Minibinder mutations against a 4-fold beta flower domain-containing protein

The site on this target, a 4-fold beta flower domain-containing protein from the Patescibacteria group, is made mostly of loops in which hydrophobic side chains lie among charged residues and backbone polar groups. The chemical problem is to cover the greasy surface without stripping water from polar atoms and leaving them unpaired. All structures and binding effects described here are computed, not measured.

Target sequence: MAEIEKQINNKNSFFYRSNGYYLGFIKDGFLFDPNGIYLGWLEGKFVWDKRGFFRGVLTSIEDKNYILLEKFSILPTPRSPKTANNVAPLDPPPNIRPINLPVDIVDGFE

Starting design, a helical minibinder of 78 residues: MSDRERFLEYVAQYIRYLAQHPGFTEELNEEVIEIAAEVLETSSTAQERYRKFREAIRRSPRYRALRRAVREARRASQ

This is the structural model for those sequences.
Amino acid sequence: MAEIEKQINNKNSFFYRSNGYYLGFIKDGFLFDPNGIYLGWLEGKFVWDKRGFFRGVLTSIEDKNYILLEKFSILPTPRSPKTANNVAPLDPPPNIRPINLPVDIVDGFE
Amino acid sequence: MSDRERFLEYVAQYIRYLAQHPGFTEELNEEVIEIAAEVLETSSTAQERYRKFREAIRRSPRYRALRRAVREARRASQ
């Protein structure tokens, strides 16, 4: 039971680029790359990078998470940086099938 | 990093996102830089810089024209 719940929680924490590549995971409201290197944090669905600049909205498409940005939106005012330590990486999930984004939507992390 | 440098980094990030669209022009790029320069010269606080910059971009005829073109392209692609 605890192992199954842990596997479900890990699955729900992963996020991807629109090209289907595994981009990282979320732990305790912080985002990390596949190697556990700190990338930024969540406030609700809004993602801020470690320098406090807006990177996009955490968005679920076909039960997969992405960090997406409307490229013509006027960017919100940066936040004061929030710090976190790097963590141990999770076991990586496989890459997934690419998705098509609307013409004005891009991945927030390159 | 100083508040001035953070503002300029914000402007640079904004330009990088705008530049991904094929309708982005050198004229719009120059206008964004001119707005940033005017805001730096006329603003007393960091928060005033961001507010004035965002307001000036929102009013820009070139920016507004680009937004309309993008909305029309999105609508046509649905």
């Amino acid at each position: 039971m605890a192992e199954i719940e842990k596997q479900i929680n890990n699955k729900n924490s992963f996020f991807y680029r629109s090209n289907g590549y595994y981009l990282g995971f979320i732990k305790d409201g912080f985002l990390f790359d596949p190697n556990g290197i700190y990338l930024g944090w969540l406030e609700g669905k809004f993602v801020w990078d470690k320098r406090g600049f807006f990177r996009g909205v955490l968005t679920s498409i076909e039960d997969k998470n992405y960090i997406l940005l409307e490229k013509f939106s006027i960017l919100p005012t940066p936040r004061s940086p929030k710090t976190a330590n790097n963590v141990a990486p999770l076991d990586p999930p496989p890459n997934i099938r690419p998705i098509n984004l609307p013409v004005d939507i891009v991945d927030g992390f390159e | 990093m100083s508040d001035r440098e953070r503002f300029l980094e914000y402007v640079a990030q904004y330009i990088r996102y705008l530049a991904q669209h094929p309708g982005f022009t050198e004229e719009l790029n120059e206008e964004v830089i001119e707005i940033a320069a005017e805001v730096l010269e006329t603003s007393s606080t960091a928060q005033e810089r961001y507010r004035k910059f965002r307001e000036a971009i929102r009013r820009s005829p070139r920016y507004r024209a680009l937004r309309r073109a993008v909305r029309e392209a999105r609508r046509a692609s649905q």

Each step mutates the working design, meaning the best design so far, and is compared with it. Target residues are labelled as such, and all others belong to the binder.

1. Y10->F removes the hydroxyl from a helix 1 tyrosine that lies against target L75 and P78 and hydrogen bonds to the backbone of that leucine. The predicted effect on binding is detrimental. The variant cannot be placed reliably on the target. Since the ring survives, the likely cause is the loss of the hydroxyl's backbone bond. Y10 stays.

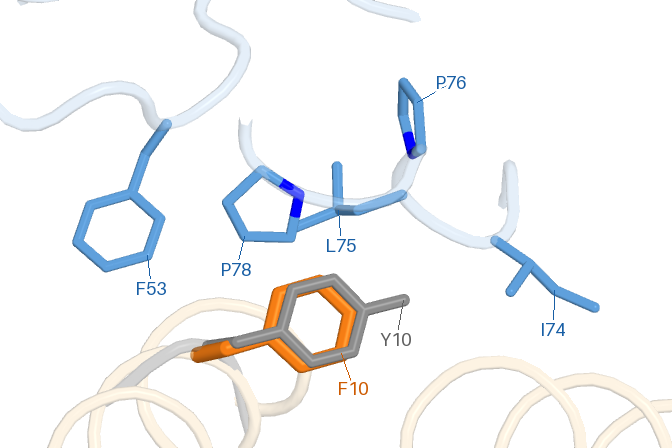
Y10->F laid onto the earlier pose near target L75 and P78, with the old side chain gray, the new one orange and target residues blue. The close-ups each come from a single predicted structure, whose polar contacts are dashed; the discussion ignores those that don't recur across predictions.

2. I57->L shifts the branch point of a helix 3 side chain that touches target I74. Introducing it leaves predicted affinity about the same. L57 makes no consistent target contact, and E9 stops packing against target R51, so these contacts probably contribute little. The starting design continues unchanged.

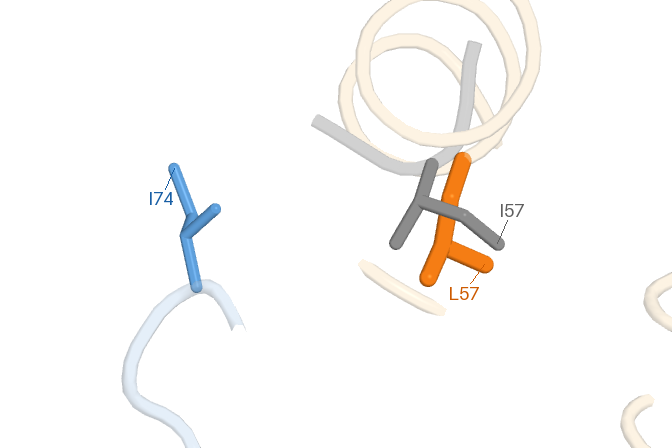
I57->L beside target I74.

3. Y17->R + L18->M changes neighbors in helix 1. Y17 rests on target L69 and L75 and bonds to the backbone of target G108, while L18 touches target F72. When the pair enters the working design, modelled binding improves. R17 retains the leucine contacts without the backbone bond, and M18 still meets target F72. Q13 loses its backbone bond to target F54 and its contact with target L75, and H21 leaves target K71, while R74 gains target P102. These contacts do not clearly explain the gain, and neither mutation can be credited alone. Both are carried forward.

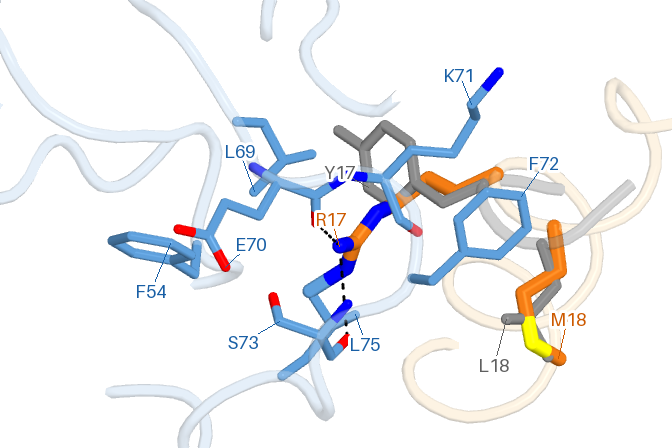
Y17->R + L18->M with target L69, F72 and L75.

4. Y50->R replaces a helix 3 ring that lies against target T77 and P78. The computed effect on binding is strongly detrimental. No dependable bound arrangement emerges. Aromatic faces pack well against proline, and a flexible, charged arginine probably cannot supply the same surface. Y50 is retained.

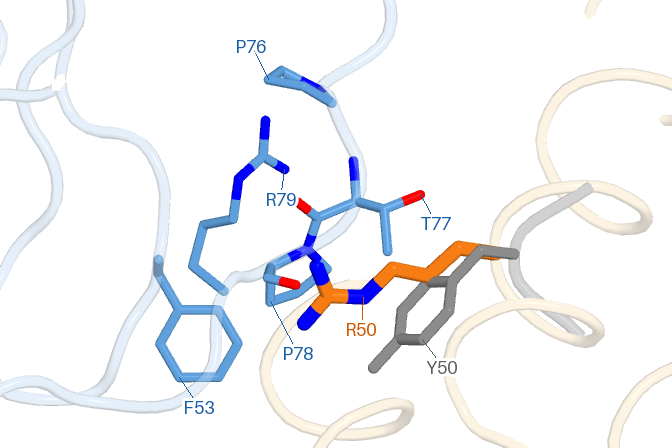
Y50->R laid onto the earlier pose near target T77 and P78.

5. R6->F + R17->Y puts two aromatic residues into helix 1. R6 hydrogen bonds to the backbone of target R51 and R79, and R17 covers target L69 and L75. Introducing the pair lowers predicted affinity. The binder's placement becomes too uncertain for new contacts to be read. A rigid ring may fit poorly at position 6, or restoring Y17 may undo part of the earlier gain. Neither mutation is kept.

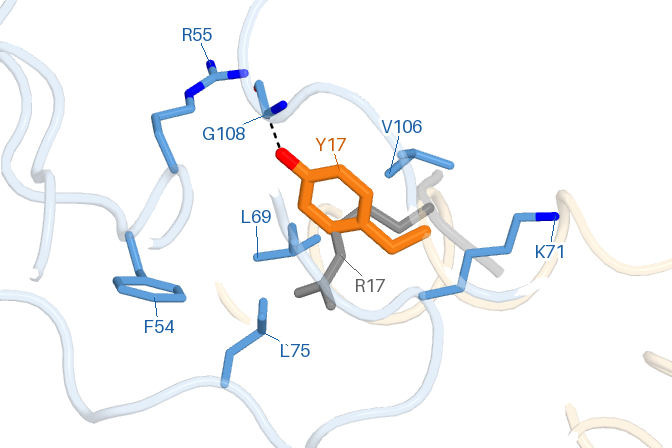
R17->Y with target L69, L75 and G108.

6. R54->Q shortens and neutralizes a helix 3 residue that touches target I74 and hydrogen bonds to target T77. When it is introduced, predicted binding improves greatly. Q54 preserves both interactions and adds a bond to the backbone of target L75, although R74 loses its packing against target D104. The amide seems to have the right reach to pair with the loop's main chain. Q54 joins the working design.

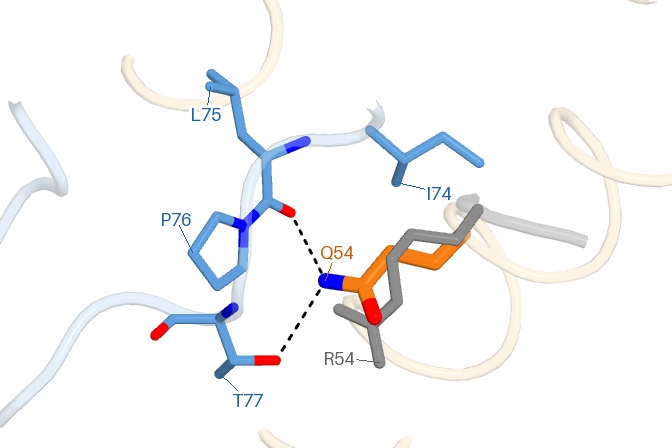
R54->Q with target I74, L75 and T77.

7. R6->E + Y14->E + M18->F alters helix 1 along its length. R6 bonds to the backbone of target R51 and R79, Y14 covers target I74 and L75, and M18 touches target F72. The modelled effect is strongly detrimental. The complex has no trustworthy geometry. Glutamate cannot donate hydrogen bonds as arginine does, and a charge at position 14 may be costly beside hydrophobic residues, but the blame cannot be divided among the mutations. All three are dropped.

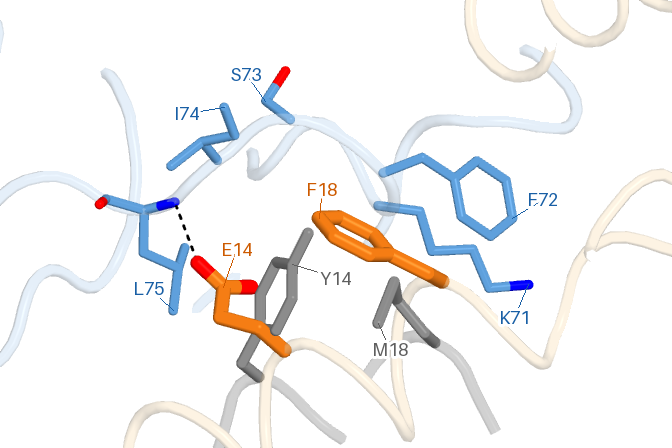
Y14->E + M18->F with target F72, I74 and L75.

8. R6->M exchanges the arginine that bonds to the backbone of target R51 and R79 for a flexible, nonpolar chain. Introducing it keeps expected affinity roughly level. M6 settles against target F53 and P78, and E9 loses its salt bridge to target R51. New hydrophobic packing apparently offsets the lost polar interactions. With no clear gain, the working design keeps R6.

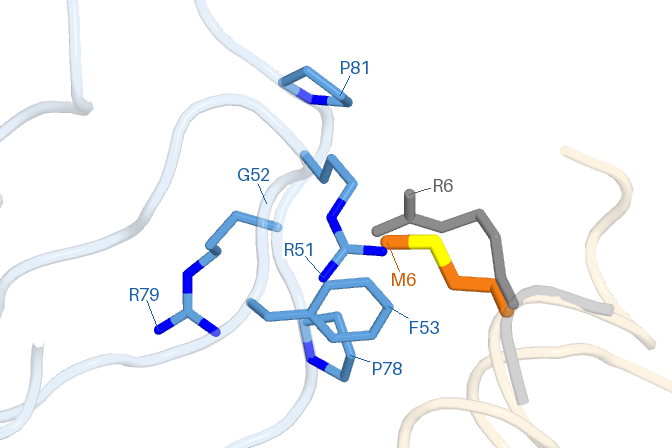
R6->M among target R51, F53, P78 and R79.

9. R67->M removes the charge from a helix 4 residue that leans on target F72. When it is introduced, computed binding holds steady. M67 touches the same ring, which suggests that the arginine serves here mainly through its hydrocarbon stem. The mutation is not adopted.

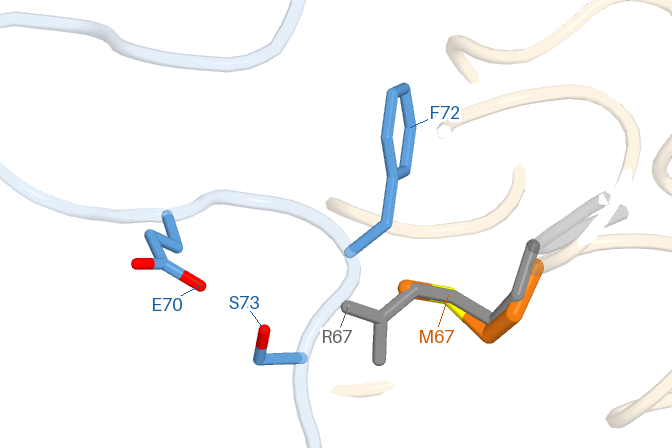
R67->M near target E70, F72 and S73.

10. Q54->M + R74->Y changes helices 3 and 4. Q54 touches target I74 and bonds to target T77 and the target L75 backbone, while binder R74 touches target P102 and forms a salt bridge with target D104. The predicted effect is severely detrimental. The model finds no convincing way to seat the binder. Methionine cannot reproduce the amide's hydrogen bonds and tyrosine cannot form the salt bridge, so either loss, or both, could be responsible. Q54 and R74 remain.

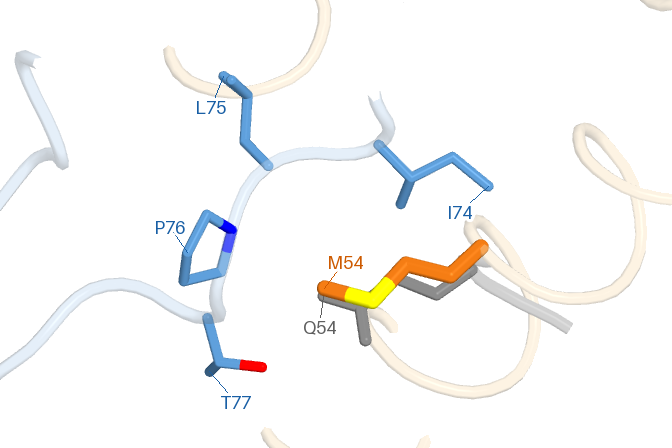
Q54->M with target I74, L75 and T77.

11. V70->M + A73->G acts on helix 4, where V70 sits against target F72 and D104 and A73 only grazes target V103. Introducing the pair lowers modelled affinity. M70 keeps the valine's partners, G73 has no lasting contact, and R74 comes away from target P102. Glycine may loosen the helix, or the longer methionine may displace it. The pair is discarded.

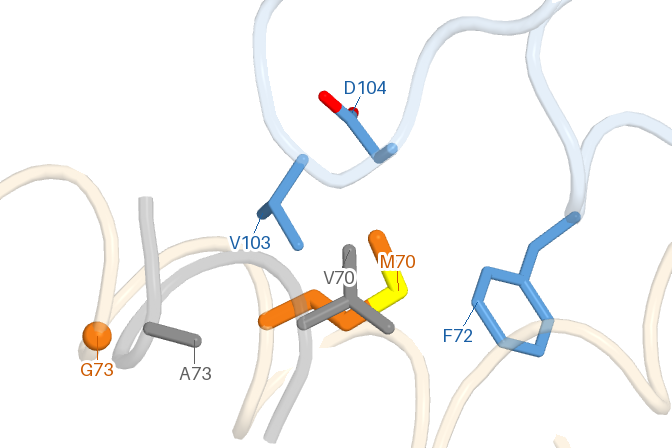
V70->M + A73->G with target F72, V103 and D104.

12. R6->M + Y14->Q + S77->Q reaches both ends of the binder. In helix 1, R6 bonds to the backbone of target R51 and R79, and Y14 covers target I74 and L75. In helix 4, S77 has no regular partner. When the three are introduced, predicted binding improves greatly. M6 lies on target G52, F53 and P78. Q14 bonds to the backbone of target S73 and L75 while still touching the leucine. Q77 bonds to the backbone of target L101 and V103 and rests against target P102 and V103. R67 also gains a backbone bond to target F72, which M18 no longer touches. Since R6->M alone is neutral in step 8, the glutamines' backbone bonds are the likelier source of the gain, though this step cannot separate them. All three are carried forward.

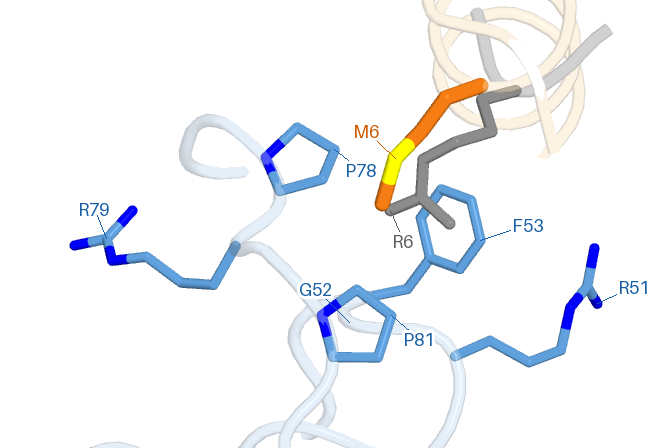
R6->M with target G52, F53 and P78.

13. Q20->D places an acid late in helix 1, where the glutamine only brushes target K71 and F72. The computed effect on binding is favorable. D20 packs against target K71 and forms a salt bridge with it. A complementary charge probably turns a marginal position into a useful one. D20 enters the working design.

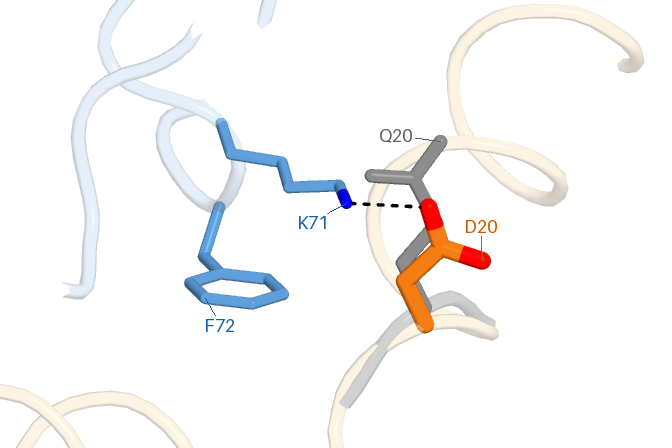
Q20->D beside target K71 and F72.

14. Y63->L + V70->N changes helix 4. Y63 bonds to the backbone of target F72 and I74 and touches that isoleucine, while V70 contacts target F72 and D104. Introducing the pair lowers expected affinity. L63 has no stable hold on the target, and N70 retains only target F72. D20 loses its packing and salt bridge with target K71, and R67 loses its backbone bond. R17 now touches target K71 and R74 pairs with target E70, apparently without making up the difference. Lost backbone bonding is a plausible cause, but neither mutation is tested alone. Both are set aside.

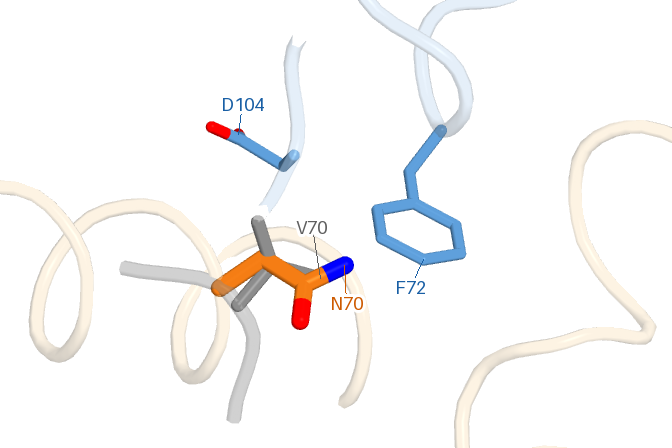
V70->N with target F72 and D104.

15. Q14->R + R17->F + R58->Y spans helices 1 and 3. Q14 bonds to the backbone of target S73 and L75, R17 covers target L69 and L75, and R58 touches target I74. When the set is introduced, modelled binding declines sharply. R14 bonds to the backbone of target K71 and S73, F17 meets target L69 and K71, and Y58 bonds to the backbone of target S73 and L75 while touching target S73 and I74. Positions 14 and 17 both leave target L75, although Q13 picks it up, and D20 stops packing against target K71. With so much contact still present, the size of the decline is not readily explained. The working design is unchanged.

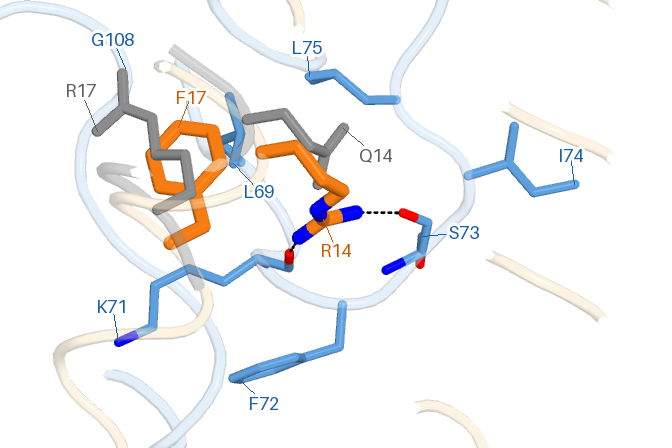
Q14->R + R17->F with target L69, K71, S73 and L75.

16. E9->D + Y10->N shortens adjacent helix 1 residues. E9 touches target F53, and Y10 lies on target L75 and P78 while bonding to the leucine's backbone. The predicted effect is detrimental. D9 keeps target F53 and gains a salt bridge to target R51, but N10 reaches only target P78, and R67 stops packing against target F72. Read alongside step 1, this points to the loss of the tyrosine's hold on target L75. Neither mutation is retained.

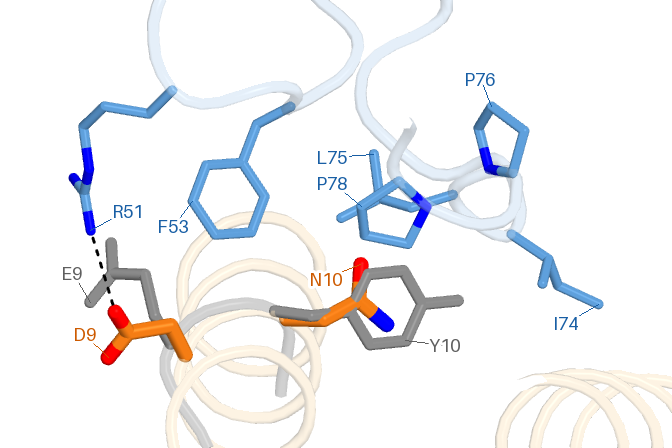
E9->D + Y10->N with target R51, F53, L75 and P78.

17. Q14->Y restores the starting residue in place of a glutamine that touches target L75 and bonds to the backbone of target S73 and L75. Introducing it lowers computed affinity. Y14 covers target I74 and L75 but makes neither bond. Y63 and R67 lose their backbone bonds to target I74 and F72, respectively, and D20 loses packing with target K71, while E9 regains its salt bridge and M18 its contact with target F72. This single reversal shows that Q14 contributes in its own right, probably by pairing with the loop backbone and helping other side chains do so. Q14 stays.

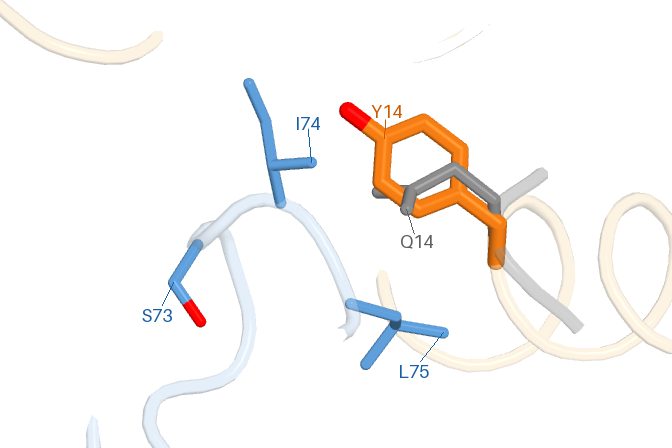
Q14->Y with target S73, I74 and L75.

18. R67->Y replaces the helix 4 arginine that now both touches target F72 and bonds to its backbone. When it is introduced, predicted binding holds about steady. Y67 keeps the packing and hydrogen bonds to target E70 instead, while R17 gains target K71 and R74 gains target I105. The exchange appears even, consistent with the tolerance seen in step 9. R67 is kept.

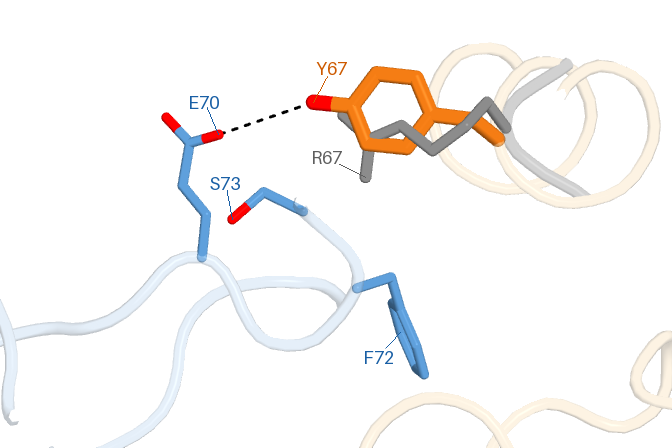
R67->Y near target E70 and F72.

The best design overall is the one made in step 13, which is predicted to bind far better than the start and has a confidently modelled interface. It carries R6->M + Y14->Q + Y17->R + L18->M + Q20->D + R54->Q + S77->Q.

Final sequence: MSDREMFLEYVAQQIRRMADHPGFTEELNEEVIEIAAEVLETSSTAQERYRKFQEAIRRSPRYRALRRAVREARRAQQ

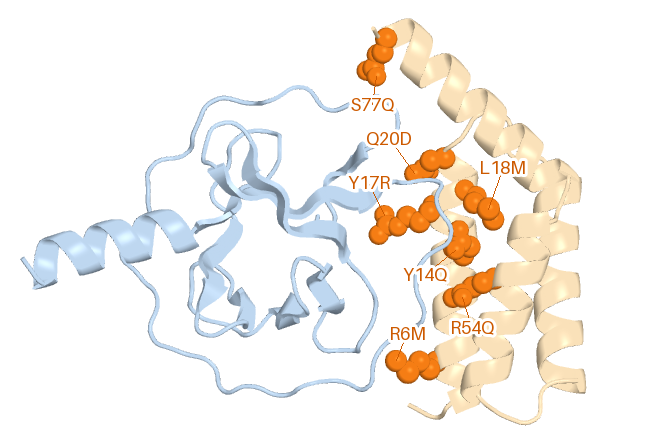
The whole final complex, with the target pale blue, the binder pale orange and the side chains that differ from the start as orange spheres.

The predictions favor a binder that covers the target loop from F72 to P78 while hydrogen bonding to its backbone. Glutamine suits binder positions 14 and 54, and tyrosine suits position 10, each supported by a single mutation. Y63 appears to serve the same purpose, though it is changed only in combination. Around these polar contacts, the models favor the Y50 ring against target T77 and P78, with helices 3 and 4 enclosing target I74 and F72.

At the edges, an acid at position 20 is favored opposite target K71. R74 pairs with target D104, Q77 reaches the backbone of target V103, and R17 covers target L69 and L75, but their individual contributions are unresolved. There is some freedom elsewhere, as position 6 accepts arginine or methionine, position 57 isoleucine or leucine, and position 67 arginine, methionine or tyrosine.

The predictions argue against removing the Y10 hydroxyl, putting arginine at position 50 or returning position 14 to tyrosine. They also disfavor the combinations that place a charge at position 14, strip the polar groups from positions 54 or 63, or bring glycine into helix 4. A new salt bridge or hydrogen bond does not by itself ensure better predicted binding, especially when it comes at the expense of the side chains already paired with the central loop.